# Side chains at a designed interface with a Campylobacter sensor domain

The target was a PDC sensor domain-containing protein from Campylobacter.

Target sequence: MLIKEIQEFSDIRYKARAYLCYLFDRNIPNNLPGVNLSLVKDGFDKIAHEIEYFEAFYILDKNGVQIENNISLDSKKMIGKGDNRSNKAYYYRAVREKRCVLTDPYPSSLTNGLCVTASMPVYDDKDELKYIAYTTPLGFVIANLKTSINDSIASAMMILPINLT

Starting minibinder sequence: GLSFPELLTLFFYRFHDFREENGIGDFGFYSEDEESKILAFIEKYAEENVPPEDREIFVQFLADYIFDRD

Computed backbone of the complex, before any changes:
Amino acid sequence: MLIKEIQEFSDIRYKARAYLCYLFDRNIPNNLPGVNLSLVKDGFDKIAHEIEYFEAFYILDKNGVQIENNISLDSKKMIGKGDNRSNKAYYYRAVREKRCVLTDPYPSSLTNGLCVTASMPVYDDKDELKYIAYTTPLGFVIANLKTSINDSIASAMMILPINLT
Amino acid sequence: GLSFPELLTLFFYRFHDFREENGIGDFGFYSEDEESKILAFIEKYAEENVPPEDREIFVQFLADYIFDRD
Repeated sequence: MLIKEIQEFSDIRYKARAYLCYLFDRNIPNNLPGVNLSLVKDGFDKIAHEIEYFEAFYILDKNGVQIENNISLDSKKMIGKGDNRSNKAYYYRAVREKRCVLTDPYPSSLTNGLCVTASMPVYDDKDELKYIAYTTPLGFVIANLKTSINDSIASAMMILPINLT
Repeated sequence: GLSFPELLTLFFYRFHDFREENGIGDFGFYSEDEESKILAFIEKYAEENVPPEDREIFVQFLADYIFDRD
């Protein structure tokens, strides 16, 4: 019984990572001269315009300190400037693996529901780390996605019970 | 019994608490000692929550998932 569910879950996690990292790679400049905070923020605005299932977007400096308040569609949730996130998996793994990563599921400090975080290290044209860009998808909204690409996100969030809400 | 999504949900909540209680870092590299503790935790969780016929494959799945990132 569990063999089929395990195989399905493993495929779903792979697809979700590929999709979320594709969105980051497509929209956030990397390994370019003159990369700056404004260009990363513009990239997040494009992602938010294409997919409405993200709570907020965050930018850390190379040391894991949040540079500005998060970028959120809800202005009341724009917080976090100066917070040190260097002890978090989405910082550690991005720095160590030097690529876009997706965390294992963990309880959200905001909602206590299980979530995952996609993060990407951003380098200049000299391979010097400039930023860590990351976001946490809205799990309950993602569970209702119907498209094959959106199905990959929804399926990654199926590690959350469908009836959480 | 619990469905597969419920087994995973409960596991990851408990795994988070277990890691914090044992000073094991979030989602990073694990030492051999840390891996042994995590595997023992997975095995105990499966003994308590998973039917006997499914325990071995469930343990193997979680070990592969947790130790073999992407």

All structures and outcomes here are computational predictions, and none of the estimated effects on binding has been measured experimentally.

## The binder's central loop and flanking helices

The first mutant carried three replacements in the binder: p.Phe29Tyr, p.Ile57Val and p.Asp68Gly. Phe29, in the central loop, had rested against target Arg96, and Ile57, in the third helix, against target Ile3 and Ile6. Asp68 had no lasting contact. The mutant was expected to be a stronger binder than the starting design and became the reference, the design on which further replacements were made and judged. Tyr29 lay against target Tyr92, Arg93 and Arg96 and hydrogen-bonded to Glu97, while Val57 kept only Ile3. The added hydroxyl plausibly helped, although no replacement was tested alone.

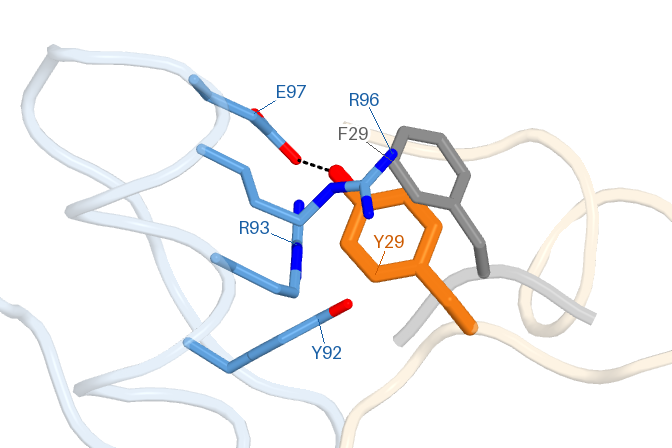
The p.Phe29Tyr replacement beside target Tyr92, Arg93, Arg96 and Glu97, with the old side chain gray, the new one orange and target residues blue. Here and below, any dashes link polar atoms that lie close in one sampled model; the text goes by what most predictions agree on, which may be fewer bonds.

Next came p.Pro5Phe, p.His16Tyr and p.Asp70Met. In the first helix, Pro5 had touched target Ala143 and His16 target Pro107, while the terminal Asp70 formed a salt bridge with target Arg99. The predicted effect was negative. Phe5 only grazed target Phe9 and Ile142, Tyr16 stayed on Pro107, and Met70 brushed Ser10. The larger side chains apparently offered little to offset the lost charge pair.

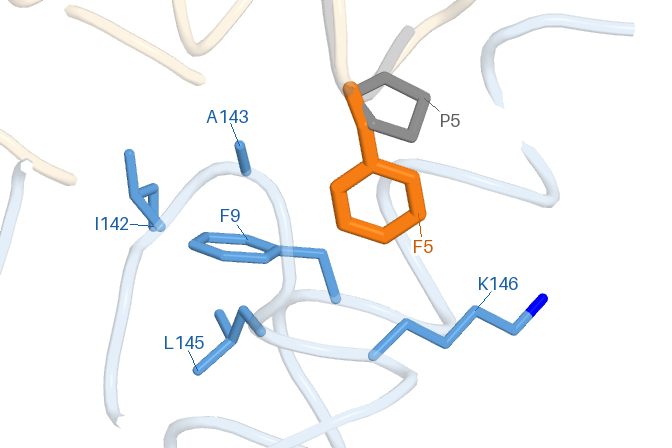
The p.Pro5Phe replacement with target Phe9, Ile142 and Ala143.

Another mutant combined p.Phe4Tyr, p.Leu7Thr and p.Phe27His. Phe4 had nestled among target Leu2, Glu5, Ile6 and Phe9, Leu7 had no steady partner, and Phe27 lay against target Asn87 and Tyr92. This was a poorer predicted binder. Tyr4 now met target Ala143 instead, Thr7 reached Leu2, and His27 kept only Tyr92. Contacts shifted elsewhere too, with binder Val57 leaving target Ile3. A hydroxyl may have fitted badly in the largely nonpolar site of Phe4, but its share of the effect was not isolated.

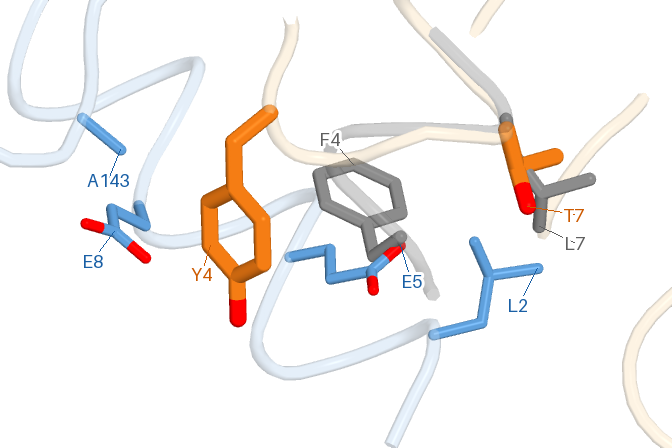
The p.Phe4Tyr and p.Leu7Thr replacements near target Leu2, Glu5, Glu8 and Ala143, with the old binder laid onto the new pose.

The replacement p.Asp26Val changed a loop residue that had formed a salt bridge with target Lys88 and a backbone-to-backbone hydrogen bond with target Ala89. The mutant was expected to be a much weaker binder, and no reliable model of the complex emerged. Valine cannot pair with lysine, and its branching may also have disfavored the loop shape needed for the backbone bond.

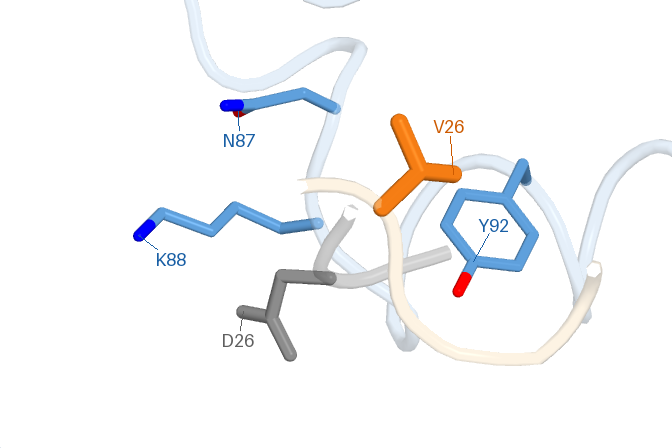
The p.Asp26Val replacement with target Asn87, Lys88 and Tyr92.

The replacements p.Thr9Tyr, p.Tyr13Ile and p.Asp70Val were made together. Thr9 had touched target Leu114. Tyr13 had covered target Pro107 and Leu114 and hydrogen-bonded to the backbone of Asn112 and Leu114, and Asp70 had paired with target Arg99. The predicted effect was negative. Tyr9 and Ile13 preserved the nonpolar contacts, but the hydrogen bonds were gone and Val70 found no partner. Either polar loss could have contributed.

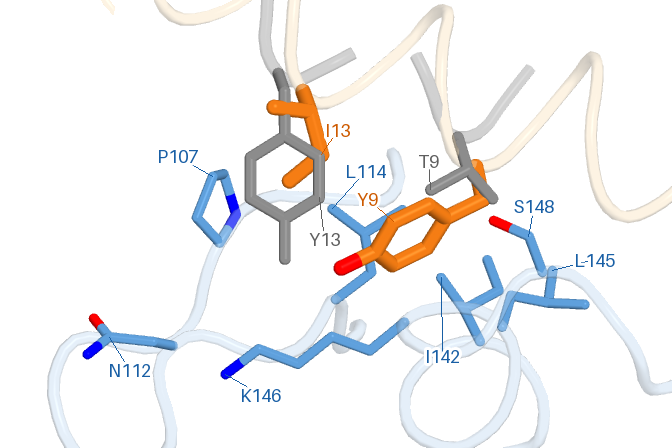
The p.Tyr13Ile and p.Thr9Tyr replacements with target Pro107, Asn112, Leu114 and Ile142.

## The nonpolar face of the binder's helices

In the third helix, p.Phe58Ala removed a ring that had leaned on target Leu2. The result was a poorer predicted binder. Ala58 scarcely reached Leu2, so the smaller side chain probably left a gap against the target's N-terminal helix, and perhaps within the binder as well.

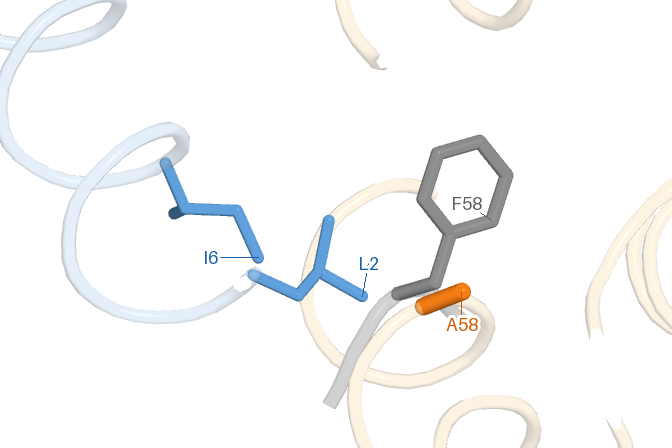
The p.Phe58Ala replacement with target Leu2 and Ile6.

With p.Phe12Val, the first helix gave up a ring that had sat on target Pro105 and Leu114. This mutant was expected to be a weaker binder. Val12 kept both partners and also met target Tyr106 and Pro107. Elsewhere, binder Tyr65 lost its hydrogen bond to target Arg13, which paired with binder Asp70. Touching more residues need not mean fitting better: a broad ring may have covered this patch more effectively, and valine is also less favorable in a helix.

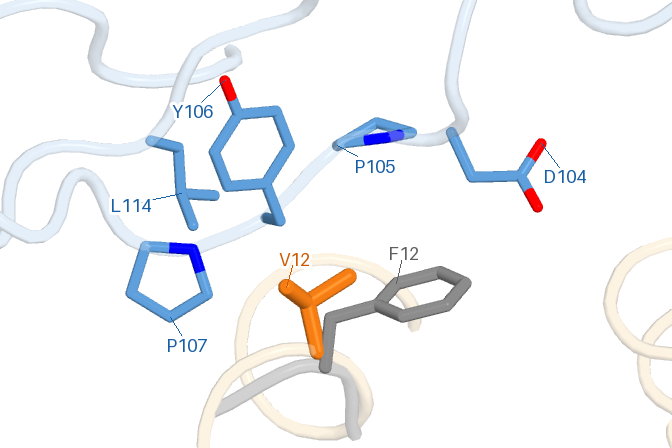
The p.Phe12Val replacement with target Pro105, Tyr106, Pro107 and Leu114.

The next mutant brought together p.Leu8Lys, p.Val50Phe and p.Asp70Leu. Leu8 had pressed against target Phe9, Val50 had only skimmed target Leu2, and Asp70 had its salt bridge to target Arg99. The predicted effect was strongly negative, and the binder could not be placed with confidence. Burying a lysine against Phe9 would be costly, though crowding by Phe50 or the missing salt bridge might also have mattered.

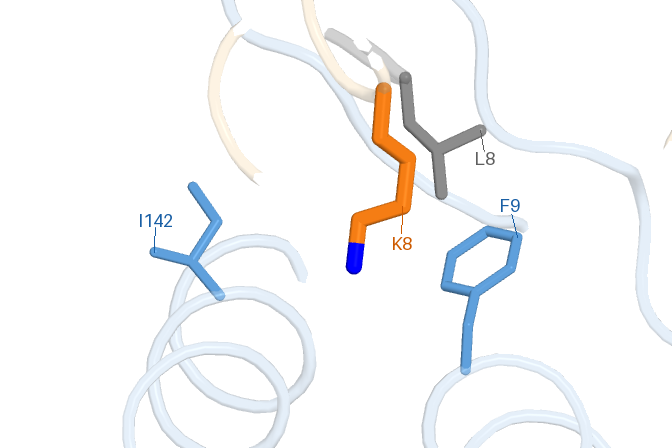
The p.Leu8Lys replacement with target Phe9 and Ile142.

The single replacement p.Phe4His altered the ring lodged among target Leu2, Glu5, Ile6 and Phe9. It gave a far poorer predicted binder, with no dependable bound arrangement. Histidine is aromatic but smaller and more polar than phenylalanine. Together with the earlier departure of Tyr4 from this site, the result suggested a need for a fully nonpolar ring.

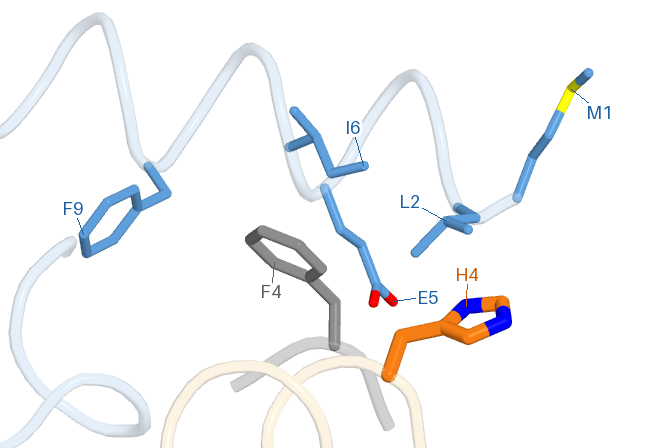
The p.Phe4His replacement with target Leu2, Glu5, Ile6 and Phe9.

## The loop and the margins of the helices

In the loop, p.Phe27Ile replaced the ring that had rested on target Asn87 and Tyr92. The predicted effect was about neutral, and the reference was kept. Ile27 retained the contact with Tyr92 alone, which implied that an aromatic side chain was not required here.

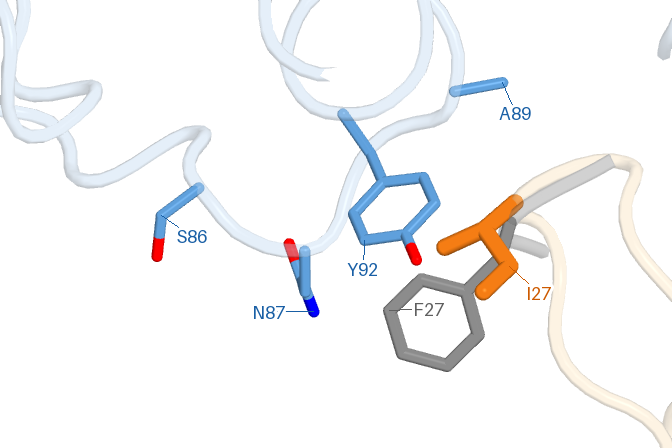
The p.Phe27Ile replacement with target Asn87, Ala89 and Tyr92.

The replacement p.Thr9Ser took a methyl group from a side chain that had touched target Leu114. The mutant was expected to bind about as well as the reference and was not carried forward. Ser9 made only glancing contact with target Leu114 and Ala143, and binder Asp70 gained a salt bridge with target Arg13. The methyl group probably contributed little, unless the new charge pair masked its loss.

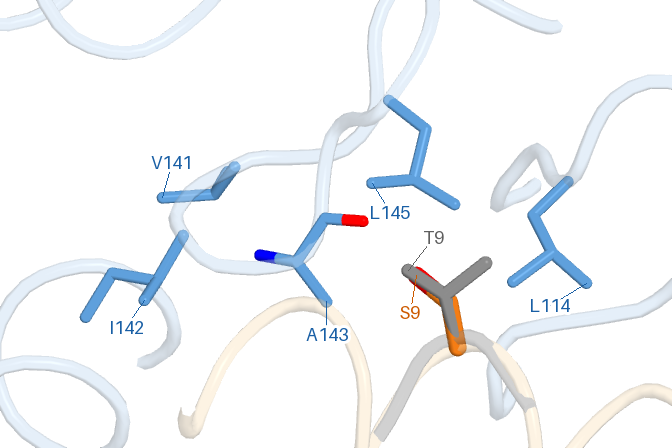
The p.Thr9Ser replacement with target Leu114, Ile142 and Ala143.

In the third helix, p.Asp54Ile changed an acidic residue that had lain against target Leu2. This was a poorer predicted binder. Ile54 still touched Leu2, but binder Val57 lost target Ile3. A nonpolar neighbor for leucine might seem attractive, yet the branched side chain may have disturbed how the two helices met.

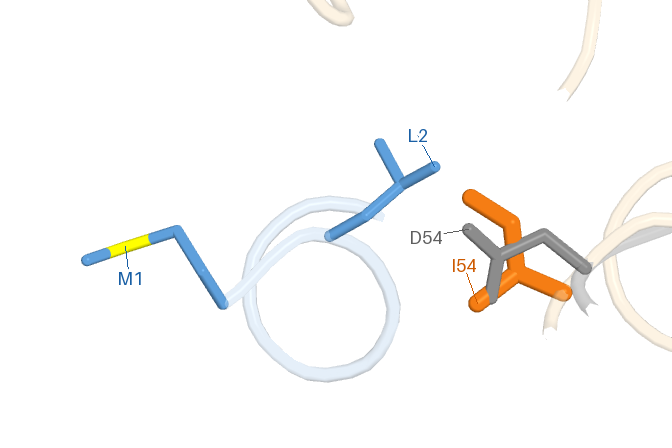
The p.Asp54Ile replacement with target Met1 and Leu2.

A further mutant combined p.Asp26Tyr, p.Tyr29Phe and p.Phe61Leu. Asp26 had engaged target Lys88 and Ala89. Tyr29 had spanned target Tyr92, Arg93 and Arg96 and bonded to Glu97, and Phe61 had covered target Ile6 and Phe9. The predicted effect was strongly negative, and modeling gave no trustworthy complex. Losing Asp26 might have sufficed, as with valine earlier, so the cost of the other two replacements remained unknown.

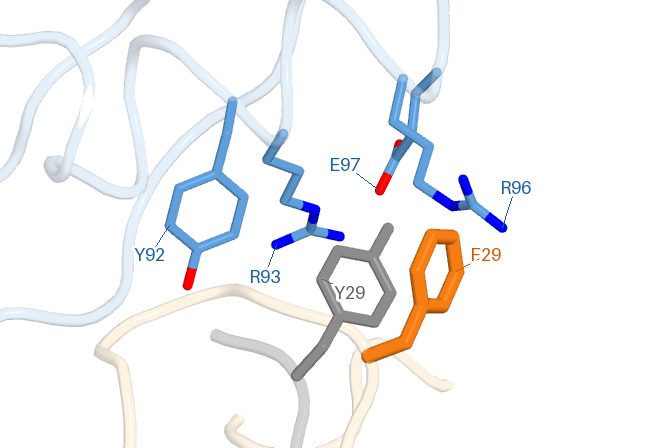
The p.Tyr29Phe replacement with target Tyr92, Arg93, Arg96 and Glu97.

The replacement p.Phe27Thr put a small polar side chain where the ring had met target Asn87 and Tyr92. The mutant was expected to be a much stronger binder and became the reference. Thr27 kept both partners, and binder Val57 gained a contact with target Ile6. These contacts did not explain so large an effect. Since similarly branched isoleucine had been neutral, threonine's smaller size or its hydroxyl may have suited this loop.

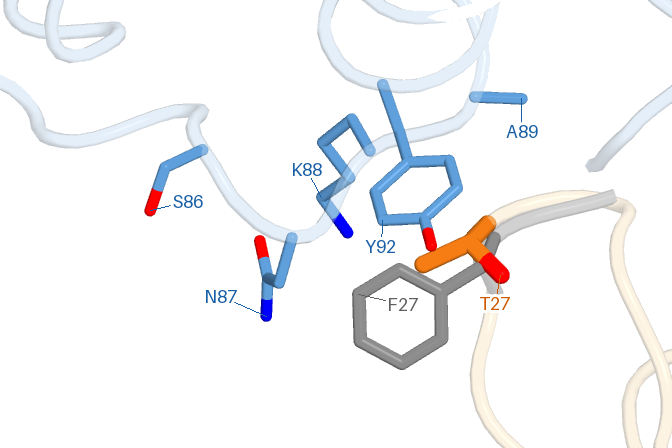
The p.Phe27Thr replacement with target Asn87, Lys88, Ala89 and Tyr92.

## Around target Asp104, Pro105 and Leu2

In the third helix, p.Tyr65Ile replaced a residue that had touched target Phe9, Arg13, Asp104 and Pro105 and hydrogen-bonded to Arg13. The predicted effect was positive, and this mutant became the reference. Ile65 stayed against Phe9, Arg13 and Asp104 without the hydrogen bond or the Pro105 contact. The bond was evidently dispensable in the model, and a compact nonpolar side chain may have settled more easily beside Phe9.

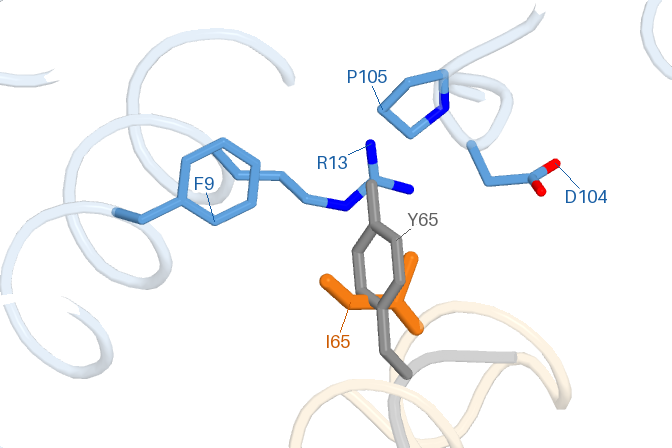
The p.Tyr65Ile replacement with target Phe9, Arg13, Asp104 and Pro105.

Then came p.Thr9Ala, p.Phe12Leu and p.Asp54Glu. Thr9 had contacted target Leu114, Phe12 target Pro105 and Leu114, and Asp54 target Leu2. The combination was a far poorer predicted binder. Ala9 hardly reached Leu114, Leu12 kept both partners, and Glu54 added a hydrogen bond to the Leu2 backbone, while binder Val57 lost target Ile6. Thinner packing over Leu114 was a possible cause, consistent with p.Phe12Val, but the replacements could not be separated.

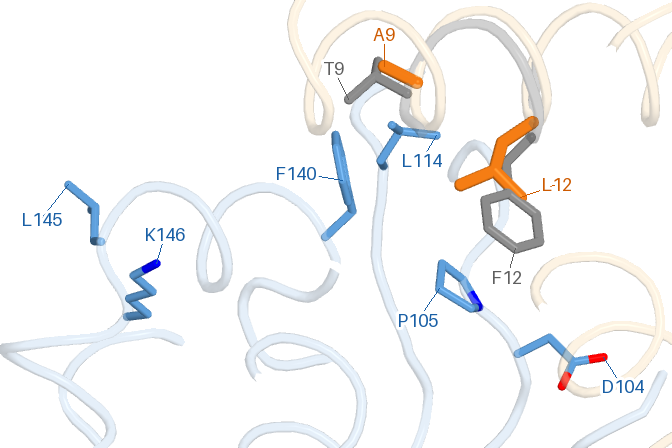
The p.Phe12Leu and p.Thr9Ala replacements with target Asp104, Pro105 and Leu114.

The loop replacement p.Gly28Gln added a side chain where glycine had lightly brushed target Ala89. The mutant was expected to be a weaker binder. Gln28 lay against target Ala89 and Asp104 and hydrogen-bonded to the Asp104 backbone. The added contacts did not account for this outcome; the loop may have relied on the backbone angles that glycine allows.

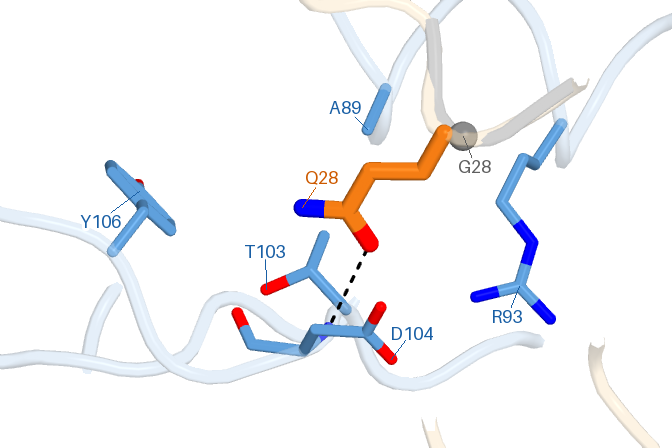
The p.Gly28Gln replacement with target Ala89, Arg93 and Asp104.

In the first helix, p.Leu7Gln changed a residue that, in the current reference, leaned on target Leu2. The predicted effect was negative. Gln7 made no lasting contact with the target, probably because its amide was a poor substitute for leucine at the edge of this nonpolar cluster.

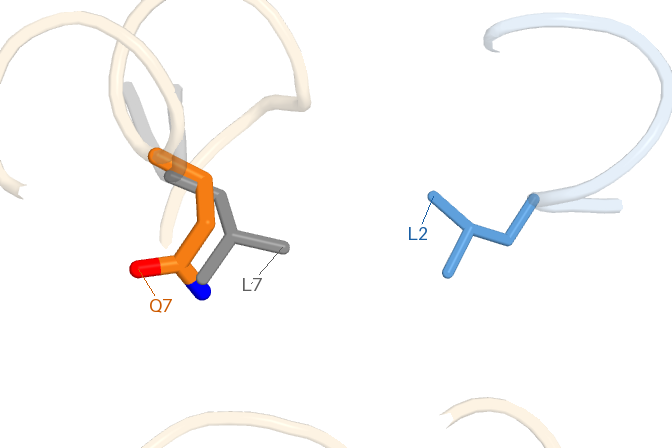
The p.Leu7Gln replacement with target Leu2.

The replacements p.Phe12Gln, p.Phe15Tyr and p.Ile65Leu were also combined. Phe12 had covered target Pro105 and Leu114, Phe15 had grazed target Asp104, and Ile65 had met target Phe9, Arg13 and Asp104. This mutant was expected to be a much weaker binder. Gln12 touched Leu114 and hydrogen-bonded to the Pro105 backbone, Tyr15 had no steady partner, and Leu65 traded Phe9 for Pro105. Binder Tyr13 also lost its packing against target Leu114. The new hydrogen bond seemingly could not make up for the lost nonpolar contacts, although no single replacement could be blamed.

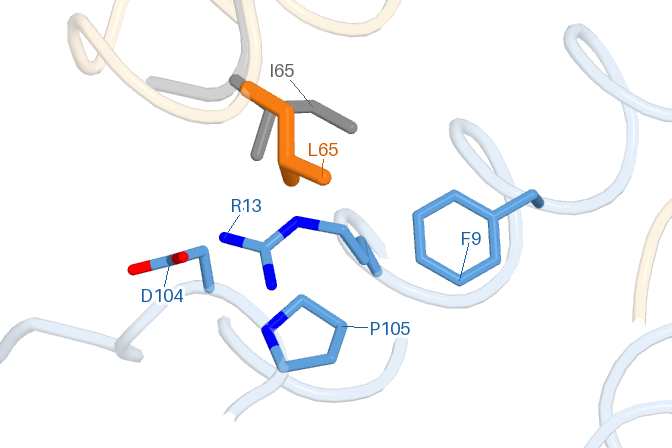
The p.Ile65Leu replacement with target Phe9, Arg13, Asp104 and Pro105.

## The interface as a whole

The best design carried p.Phe27Thr, p.Phe29Tyr, p.Ile57Val, p.Tyr65Ile and p.Asp68Gly. It was a far better predicted binder than the starting design, and its interface was modeled with confidence.

Final minibinder sequence: GLSFPELLTLFFYRFHDFREENGIGDTGYYSEDEESKILAFIEKYAEENVPPEDREVFVQFLADIIFGRD

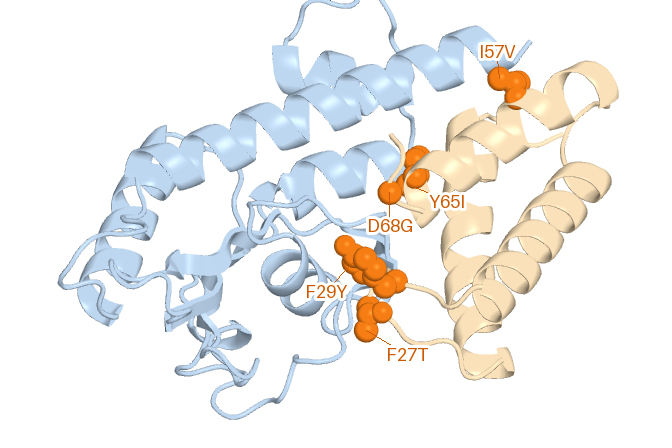
The whole final complex, with the target pale blue, the binder pale orange and the side chains that differ from the start as orange spheres.

The predictions favored nonpolar coverage of target Leu2, Ile6 and Phe9. Binder Phe4 was especially sensitive, and Leu7 and Phe58 were each preferred to the alternative tested alone. Binder Leu8, Val57 and Phe61 completed this face, with isoleucine favored over tyrosine at position 65. Over target Pro105, Pro107 and Leu114, the models favored the ring of binder Phe12, accompanied by Tyr13 and its hydrogen bonds to the target backbone.

In the binder's loop, the predictions favored an acidic Asp26 opposite target Lys88, a small Thr27 beside target Asn87 and Tyr92, and glycine at position 28. Binder Tyr29 bonding to target Glu97, and binder Asp70 pairing with target Arg13 and Arg17 in the final model, also seemed worth keeping, although their support came only from combined mutants.

The predictions argued against polar or much smaller side chains in the nonpolar patches, against removing the charge at position 26, and against isoleucine in place of Asp54. They did not reward extra contacts or hydrogen bonds for their own sake.